# Substitutions in a minibinder against a CinA C-terminal domain-containing protein

The target is a CinA C-terminal domain-containing protein.

Target sequence: MPRETIEARIGRRLVAGHQRLAVAESCTGGMLGARLTAVAGSSAYFCGGVIAYANDVKRDLLGVSAALLARAGAVSEPVARAMVRGACRRLGSDWAVSITGVAGPGGGSPGKPVGTVWIAIGGTRGGIARRFRFRGSRSGIRRSAVDAALRMLNRQLN

Starting binder: MIKFIIDGYEVELEKLPDGKIIVRFGGYTAILKRNDDDPDILDVFIFDKDDDDDDDDDAEDVIFEVVELIAKKLGYTDDQIIYHFPPDD

Predicted complex (target, then binder):
């Protein structure tokens, strides 16, 4: 039986609500934006995004404070939420999705092992953030993070 | 096994003797267990049902809502929860 893709459903819901979406990606490197823009007509609701891979890009383009990055680290709930607020503010979107994580194979630590990913969804008035631990290769972790972000966004628009 | 209503949906809940909690709804199963290494962390494993086409868009939302409520009643904050999507058993 034919089924609407999750990306297309997100788009339909955003259009119905007259809402626009931005993304702030770190470890996923633009893969979330690529999935969202694969939907024909996505320019009706998709603003764009920031690939905030380096901390100075998180700071300078998304307004994530240097103190927050130093205190919490880039892979953290408060940074993920700040990336959402920054993306909404800088791109003028109603919603934003942020992804920050450790895709590996290196870069893990005892408190944030490889596969640790924070995903935040929100708009002007609150949102949600979740921590995931994905297993697998670097490319597998990145794919899983994008899939989880799409599922989270779809739920918030419901 | 206990059944309760959330937003008009009937959800099944079972507490196992080892302290794990199983939640079932709409073909989804969630298993909540205290982390083996850090008792301040709650691991939540989400299993989707088989790859048939009867997946309900609302079912995943309900399972996450119920899991979040249970985790809060157990005393976990959002940053103490780790979500896992393991392969099918």
């Amino acid at each position: 039986m034919p089924r609407e893709t999750i990306e297309a459903r997100i788009g339909r819901r955003l259009v119905a609500g007259h809402q626009r979406l931005a993304v702030a990606e770190s470890c996923t490197g633009g893969m979330l934006g690529a999935r969202l823009t694969a939907v024909a007509g996505s320019s009706a609701y998709f603003c764009g995004g920031v690939i905030a891979y380096a901390n100075d890009v998180k700071r300078d383009l998304l307004g994530v404070s240097a103190a927050l990055l130093a205190r919490a680290g880039a892979v953290s709930e408060p940074v993920a939420r700040a990336m959402v607020r920054g993306a909404c503010r800088r791109l003028g979107s109603d919603w934003a999705v942020s992804i920050t994580g450790v895709a590996g194979p290196g870069g893990g630590s005892p408190g944030k092992p490889v596969g640790t990913v924070w995903i935040a969804i929100g708009g002007t008035r609150g949102g949600i953030a979740r921590r995931f631990r994905f297993r697998g290769s670097r490319s597998g972790i990145r794919r899983s993070a994008v899939d989880a972000a799409l599922r989270m966004l779809n739920r918030q628009l419901n | 096994m206990i059944k309760f209503i959330i937003d008009g949906y009937e959800v099944e809940l079972e507490k196992l003797p080892d302290g794990k909690i199983i939640v079932r709804f709409g073909g989804y199963t969630a298993i909540l267990k205290r982390n083996d290494d850090d008792p301040d962390i709650l691991d939540v494993f989400i299993f989707d049902k088989d790859d048939d086409d009867d997946d309900d868009d609302d079912a995943e939302d309900v399972i996450f809502e119920v899991v979040e409520l249970i985790a809060k009643k157990l005393g976990y904050t959002d940053d103490q929860i780790i979500y896992h999507f393991p392969p099918d058993d």

All structures and outcomes here come from computational prediction rather than measurement, so real binding may differ.

## Step 1: D79S

The binder's Asp79 sits in a loop, resting against the target's Trp118 and making a backbone hydrogen bond to Arg131. Its negative charge lies close to that of the target's Glu77.

According to the prediction, the D79S variant binds better than the starting design, so it is carried forward. Ser79 gives up the tryptophan contact but keeps the hydrogen bond. Nearby, the binder's His84 and Pro87 pick up target Arg135 and its Phe85 reaches target Phe134, although some helix contacts with target Arg155 disappear. The likely benefit is relief from repulsion between two acidic side chains.

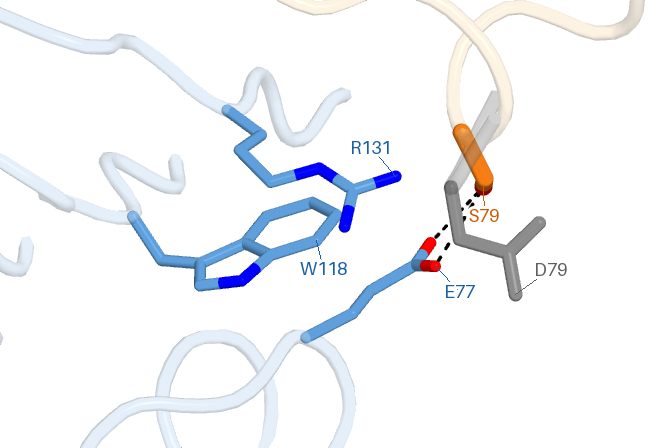
D79S near Glu77, Trp118 and Arg131, with the old side chain gray, the new one orange and target residues blue. Throughout, dashed lines are the polar contacts of just the one model drawn; some don't hold up in repeat predictions, and the text doesn't count them.

## Step 2: S79R

Ser79, with its backbone hydrogen bond to target Arg131, now becomes a long, positively charged arginine.

S79R likely makes a poorer binder than the best design so far, so serine stays. Arg79 keeps the hydrogen bond and forms a salt bridge with target Glu77, but contacts elsewhere with the target's Phe134, Arg135 and Arg155 are lost. The new charge pair apparently cannot make up for them.

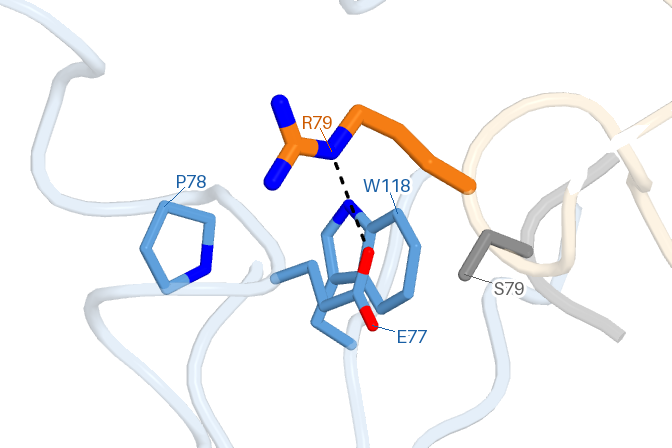
S79R beside the target's Glu77, Pro78 and Trp118.

## Step 3: I41Y, E60W and F85D

The binder's loop residue Ile41 only grazes target Arg131. Glu60, in the helix, lies against target Arg151 and forms a salt bridge with it, while Phe85, in a loop, meets the target's Phe132 and Phe134.

This combination is predicted to be highly unfavorable for binding and is dropped. The variant cannot be placed reliably on the target, so its contacts are unknown. Putting a charged aspartate against two aromatic rings is a plausible cause, but the other substitutions may contribute.

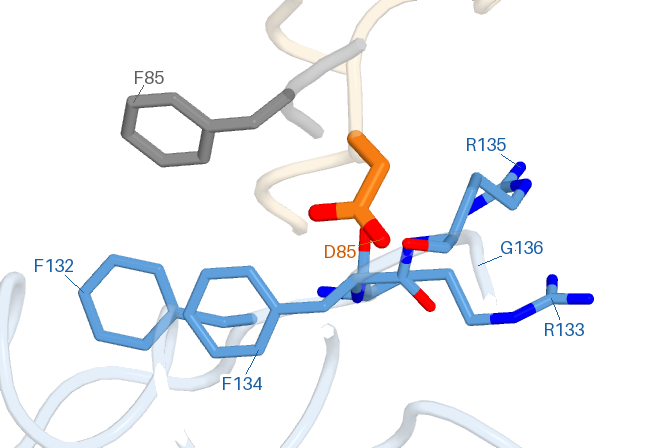
F85D overlaid on the earlier design's pose, near the target's Phe132, Phe134 and Arg135.

## Step 4: D53A, E60I and Y83F

The binder's Asp53 is in a loop with no stable target contact, and Glu60 pairs with target Arg151. Tyr83, on the sixth strand, rests on the target's Arg130 and Phe132 and makes backbone-to-backbone hydrogen bonds with Arg131 and Arg133.

Once these substitutions are made, the modelled interaction is strengthened, and all three are kept. Ala53 stays uninvolved, Ile60 leans on target Arg151 without a salt bridge, and Phe83 retains the tyrosine's contacts. The binder's Ser79 also settles against target Trp118, while its Glu68 loses a salt bridge to target Arg155. Arginine has a hydrocarbon stem that nonpolar side chains can cover, which may explain the gain, though no single substitution can be credited.

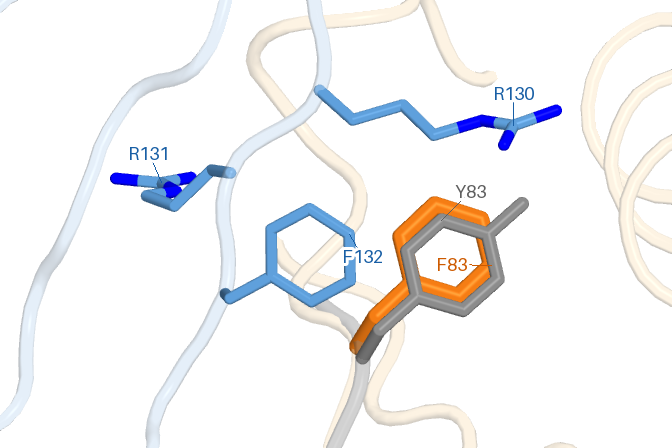
Y83F against the target's Arg130, Arg131 and Phe132.

## Step 5: E65S, D78E and F83Y

In the binder's helix, Glu65 lies along target Arg155 and forms a salt bridge with it. Loop residue Asp78 brushes the target's Glu77, Arg81, Trp118 and Ala129. Phe83, on target Arg130 and Phe132, reverts to tyrosine.

The prediction has this variant binding worse than the best design so far, and it is set aside. Ser65 offers only a hydrogen bond to Arg155, Glu78 remains peripheral, and Tyr83 keeps the same partners. Binder Phe64 and Ser79 lose their packing against target Phe132 and Trp118, respectively. The missing salt bridge is a reasonable suspect, but its effect is not isolated.

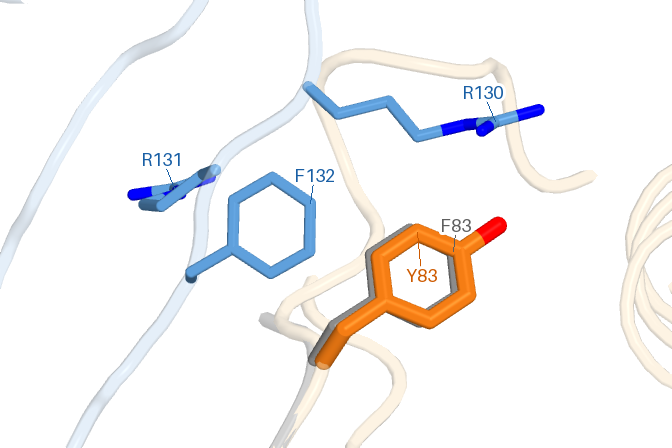
F83Y with the target's Arg130, Arg131 and Phe132.

## Step 6: D58W

Asp58, in the binder's helix, makes only glancing contact with the target's Arg155 and Asn158 at this stage.

With D58W, the binder is likely poorer than the best design so far, so aspartate stays. Trp58 finds no lasting partner, and binder Ser79 slips off target Trp118. The substitution probably removes a useful negative charge near Arg155 without adding any packing in return.

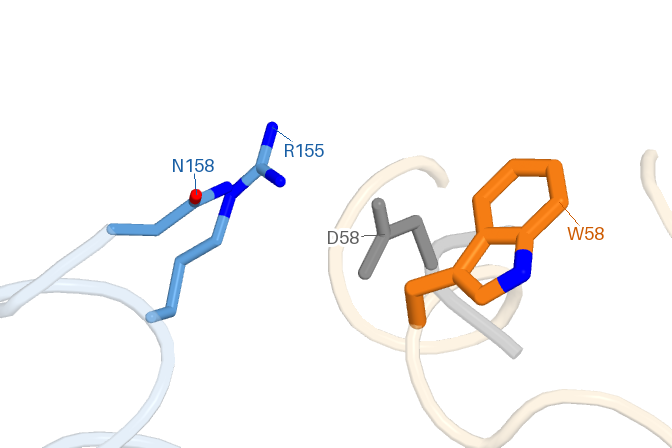
D58W near the target's Arg155 and Asn158.

## Step 7: D61V, F64M and H84S

On the binder's helix, Asp61 touches target Arg155, and Phe64 sits against target Arg130 and Phe132. His84, on the sixth strand, contacts target Arg133 and hydrogen-bonds to Arg135.

Together, these substitutions are computed to be favorable for binding and are carried forward. Val61 touches both Arg151 and Arg155 of the target, Met64 keeps the phenylalanine's partners, and Ser84 only skims Arg133. Binder Asp57 also gains a contact with target Ile6. A better nonpolar fit along the helix may outweigh the lost histidine contacts, although the three effects cannot be separated.

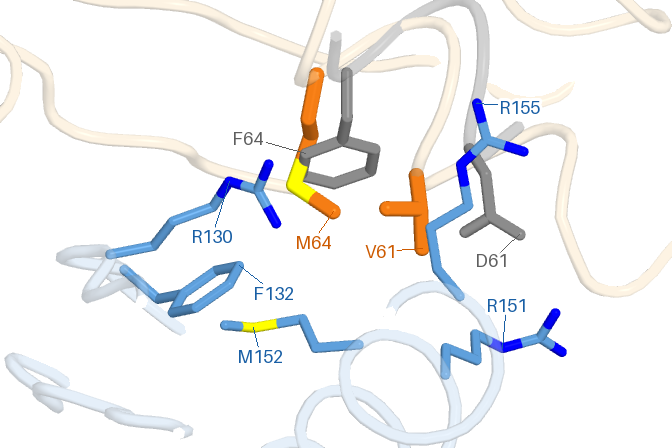
D61V and F64M among the target's Arg130, Phe132, Arg151, Met152 and Arg155.

## Step 8: I6H, E12S and K15P

The binder's own Ile6 is on its first strand, and Glu12 and Lys15 are on its second. None contacts the target consistently.

After these substitutions, the predicted interaction is about as strong as in the best design so far, and they are not kept. The new residues also stay off the interface, which probably explains the tolerance, even though binder Glu65 loses its packing against target Arg155.

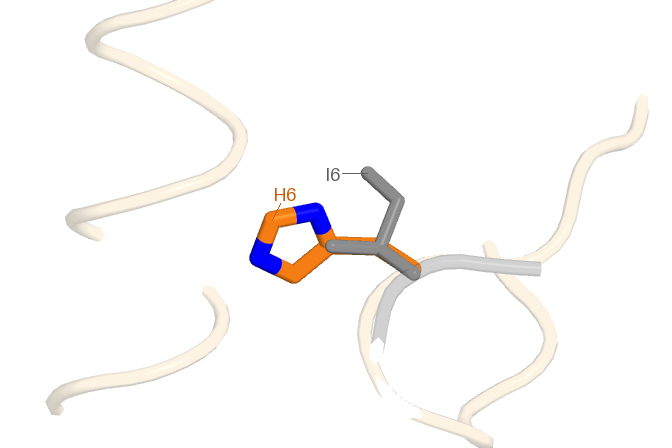
I6H in the binder, with no target residue close enough to draw.

## Step 9: P87W

Pro87, in the binder's C-terminal loop, rests against target Arg135.

According to the prediction, the P87W variant binds much like the best design so far, and proline stays. Trp87 makes no persistent target contact, which suggests that the proline's contact contributes little.

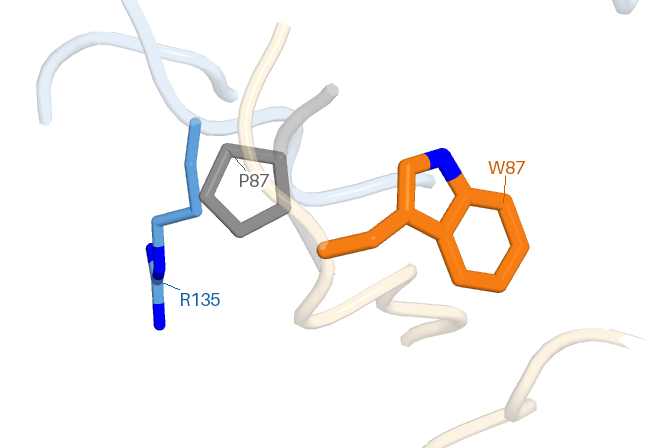
P87W near the target's Arg135.

## Step 10: F83M

The ring of the binder's Phe83 lies against target Arg130 and Phe132, while its backbone pairs with Arg131 and Arg133.

F83M likely gives a weaker binder than the best design so far and is dropped. Met83 keeps the same partners and hydrogen bonds, so the contacts alone do not explain the result. A flat, rigid ring may fit this surface better than a flexible chain.

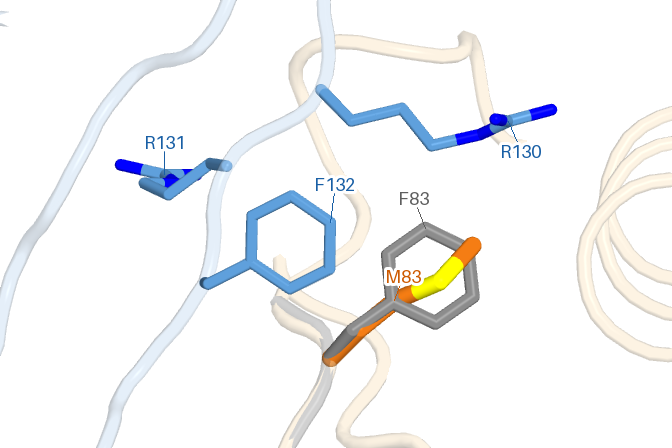
F83M beside the target's Arg130, Arg131 and Phe132.

## Step 11: E68W

Glu68, on the binder's helix, lies against target Arg130 and forms a salt bridge with it.

E68W is predicted to be very unfavorable for binding, so glutamate stays. No dependable bound arrangement emerges. Tryptophan cannot form the salt bridge and may also crowd the site, so either charge or size could be responsible.

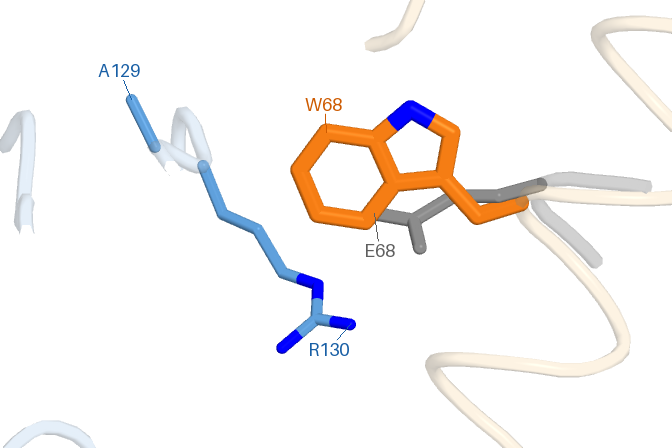
E68W overlaid on the earlier design's pose, beside the target's Ala129 and Arg130.

## Step 12: D58Q, Q80Y and I81F

In the best design so far, Asp58 now forms a salt bridge with target Arg155 and a hydrogen bond with Asn158. The binder's Gln80, in a loop, and Ile81, on the sixth strand, just graze target Arg131.

Once these substitutions are made, the modelled interaction is severely undermined, and none is kept. The binder's placement is too uncertain to read contacts from. Losing the charge at position 58 may matter, and the two new rings could also disturb the neighboring strand pairing.

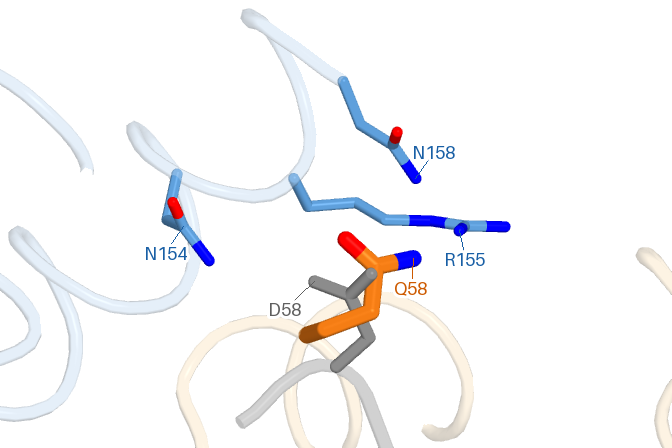
D58Q overlaid on the earlier design's pose, near the target's Asn154, Arg155 and Asn158.

## Step 13: L13V

Leu13 lies on the binder's second strand and has no regular partner on the target.

The L13V variant is predicted to bind about as well as the best design so far and is not adopted. Val13 is likewise uninvolved, so trimming this side chain probably leaves the interface alone.

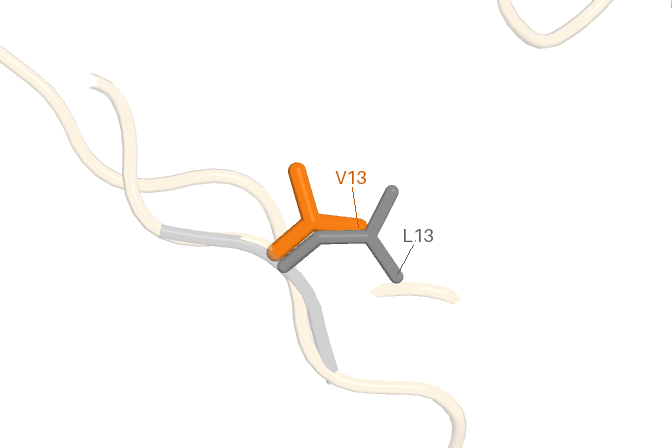
L13V in the binder, with no target residue within drawing range.

## Step 14: I41V, I60S and V61I

The binder's Ile41 brushes target Arg131. On the helix, Ile60 rests on target Arg151, and Val61 contacts both Arg151 and Arg155.

This trio likely yields a poorer binder than the best design so far and is discarded. Val41 remains marginal, Ser60 hardly reaches Arg151, and Ile61 adds target Met152 to the valine's partners. Lost nonpolar contact at position 60 is a plausible reason, though the larger Ile61 could also fit less comfortably.

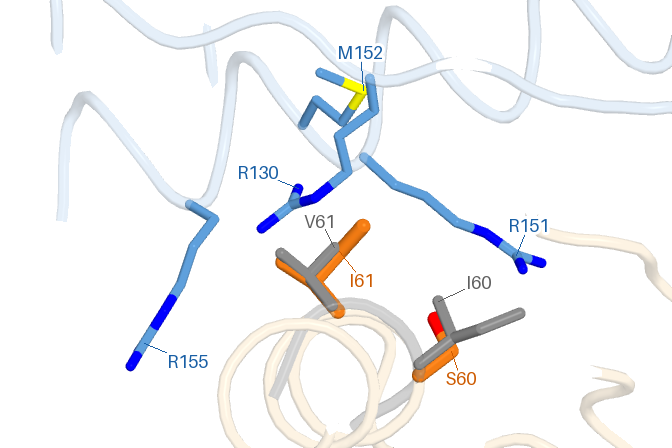
V61I and I60S with the target's Arg130, Arg151, Met152 and Arg155.

## Step 15: I70V

Ile70 belongs to the binder's helix but makes no sustained contact with the target.

I70V is expected to be neutral for binding, and isoleucine stays. Val70 does not engage the target either, so the smaller side chain presumably changes little at the interface.

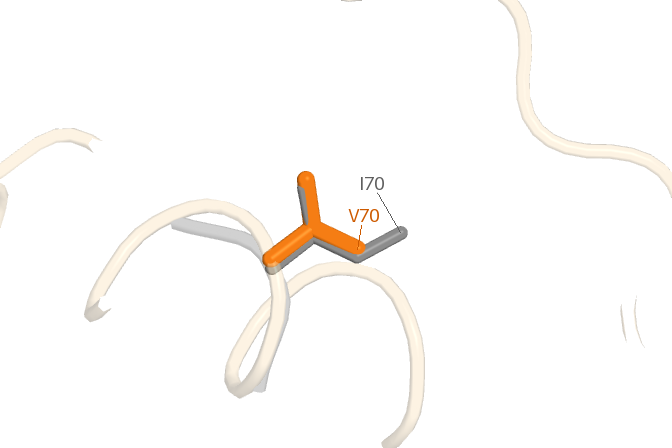
I70V in the binder, with no target residue near enough to show.

## Step 16: V62L

Val62, also in the binder's helix, only just reaches target Arg155.

With V62L in place, the computed interaction is preserved at about the level of the best design so far, and valine is retained. The longer Leu62 does settle against Arg155. That arginine already has several binder partners, so another may add little.

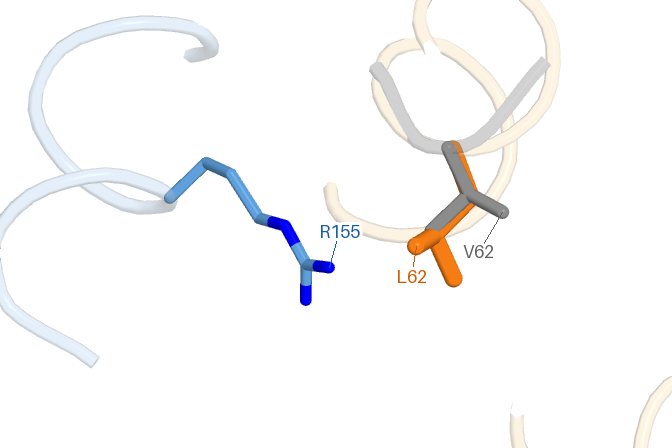
V62L next to the target's Arg155.

## Step 17: D52E

Asp52 sits in the binder's highly acidic loop and has no stable target contact. Glutamate keeps the charge and adds one methylene group.

According to the prediction, the D52E variant binds better than the best design so far, and it is kept. Glu52 has no stable contact either, but the binder's Asp88 gains a salt bridge with target Arg143. Any benefit seems indirect, since nothing at position 52 explains it.

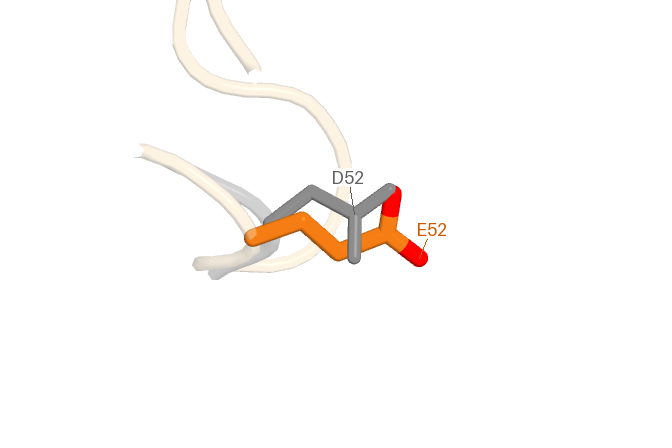
D52E in the binder, with no target residue close enough to appear.

## Step 18: D58N, M64L and Q80M

The binder's Asp58 lies against target Arg155, forms a salt bridge with it and hydrogen-bonds to Asn158. Met64 contacts target Arg130 and Phe132, and Gln80 skims target Arg131.

These substitutions likely make a far poorer binder than the best design so far and are dropped. Asn58 still touches Arg155 but loses both polar interactions, while Leu64 and Met80 keep their predecessors' contacts. The bridge from binder Asp88 to target Arg143 also disappears. Neutralizing position 58 is the leading suspect, in line with D58W and the variant containing D58Q, but the other substitutions may share the cost.

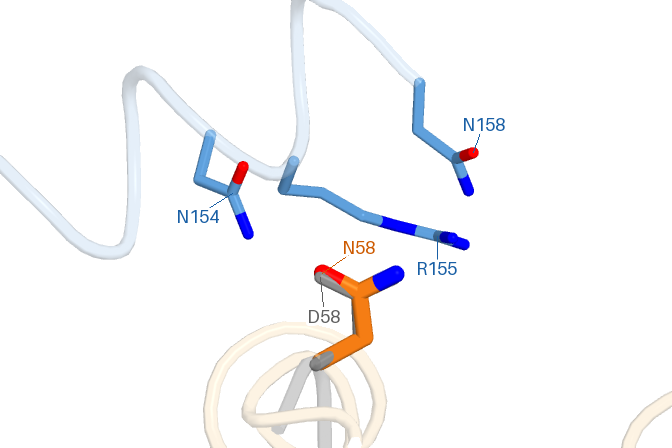
D58N beside the target's Asn154, Arg155 and Asn158.

## The final design and what this target wants

The best design overall comes from step 17 and carries D52E, D53A, E60I, D61V, F64M, D79S, Y83F and H84S. It is predicted to bind far better than the starting design, with a confidently modelled interface.

Final binder: MIKFIIDGYEVELEKLPDGKIIVRFGGYTAILKRNDDDPDILDVFIFDKDDEADDDDDAIVVIMEVVELIAKKLGYTDSQIIFSFPPDD

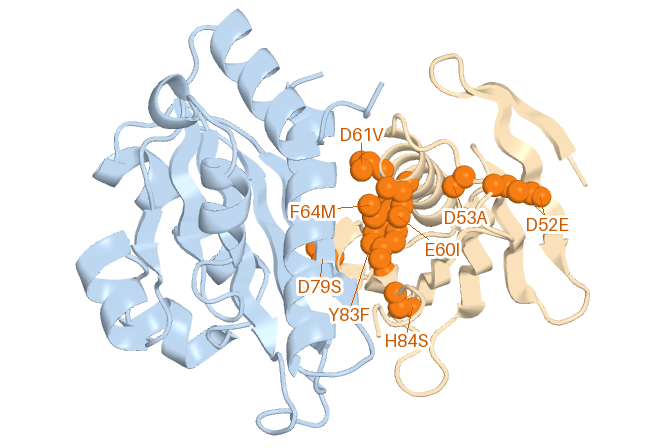
The final complex, with the target pale blue, the binder pale orange and side chains that differ from the start as orange spheres.

The predictions favor a binder strand that pairs with the backbone of the target's Arg131 and Arg133, with Ile82, Phe83 and Phe85 gathered around target Phe132. Position 83 does better with phenylalanine than methionine. A ring at 85 also looks worth keeping, though it is replaced only alongside other substitutions.

Along the binder's helix, they favor a mix of acidic and nonpolar side chains against the target's arginines. Asp58 and Glu65 pair with target Arg155, and Glu68 pairs with target Arg130. Ile60 and Val61 cover target Arg151, and Met64 meets target Arg130 and Phe132, although support for these three and for Glu65 comes from combined substitutions. At binder position 79, near target Glu77, small neutral serine is preferred to aspartate or arginine.

The changes to avoid, on these predictions, are removing the acids at binder positions 58, 65 and 68, putting tryptophan at 58 or 68, and probably placing a charge at 85 or shrinking 60 to serine.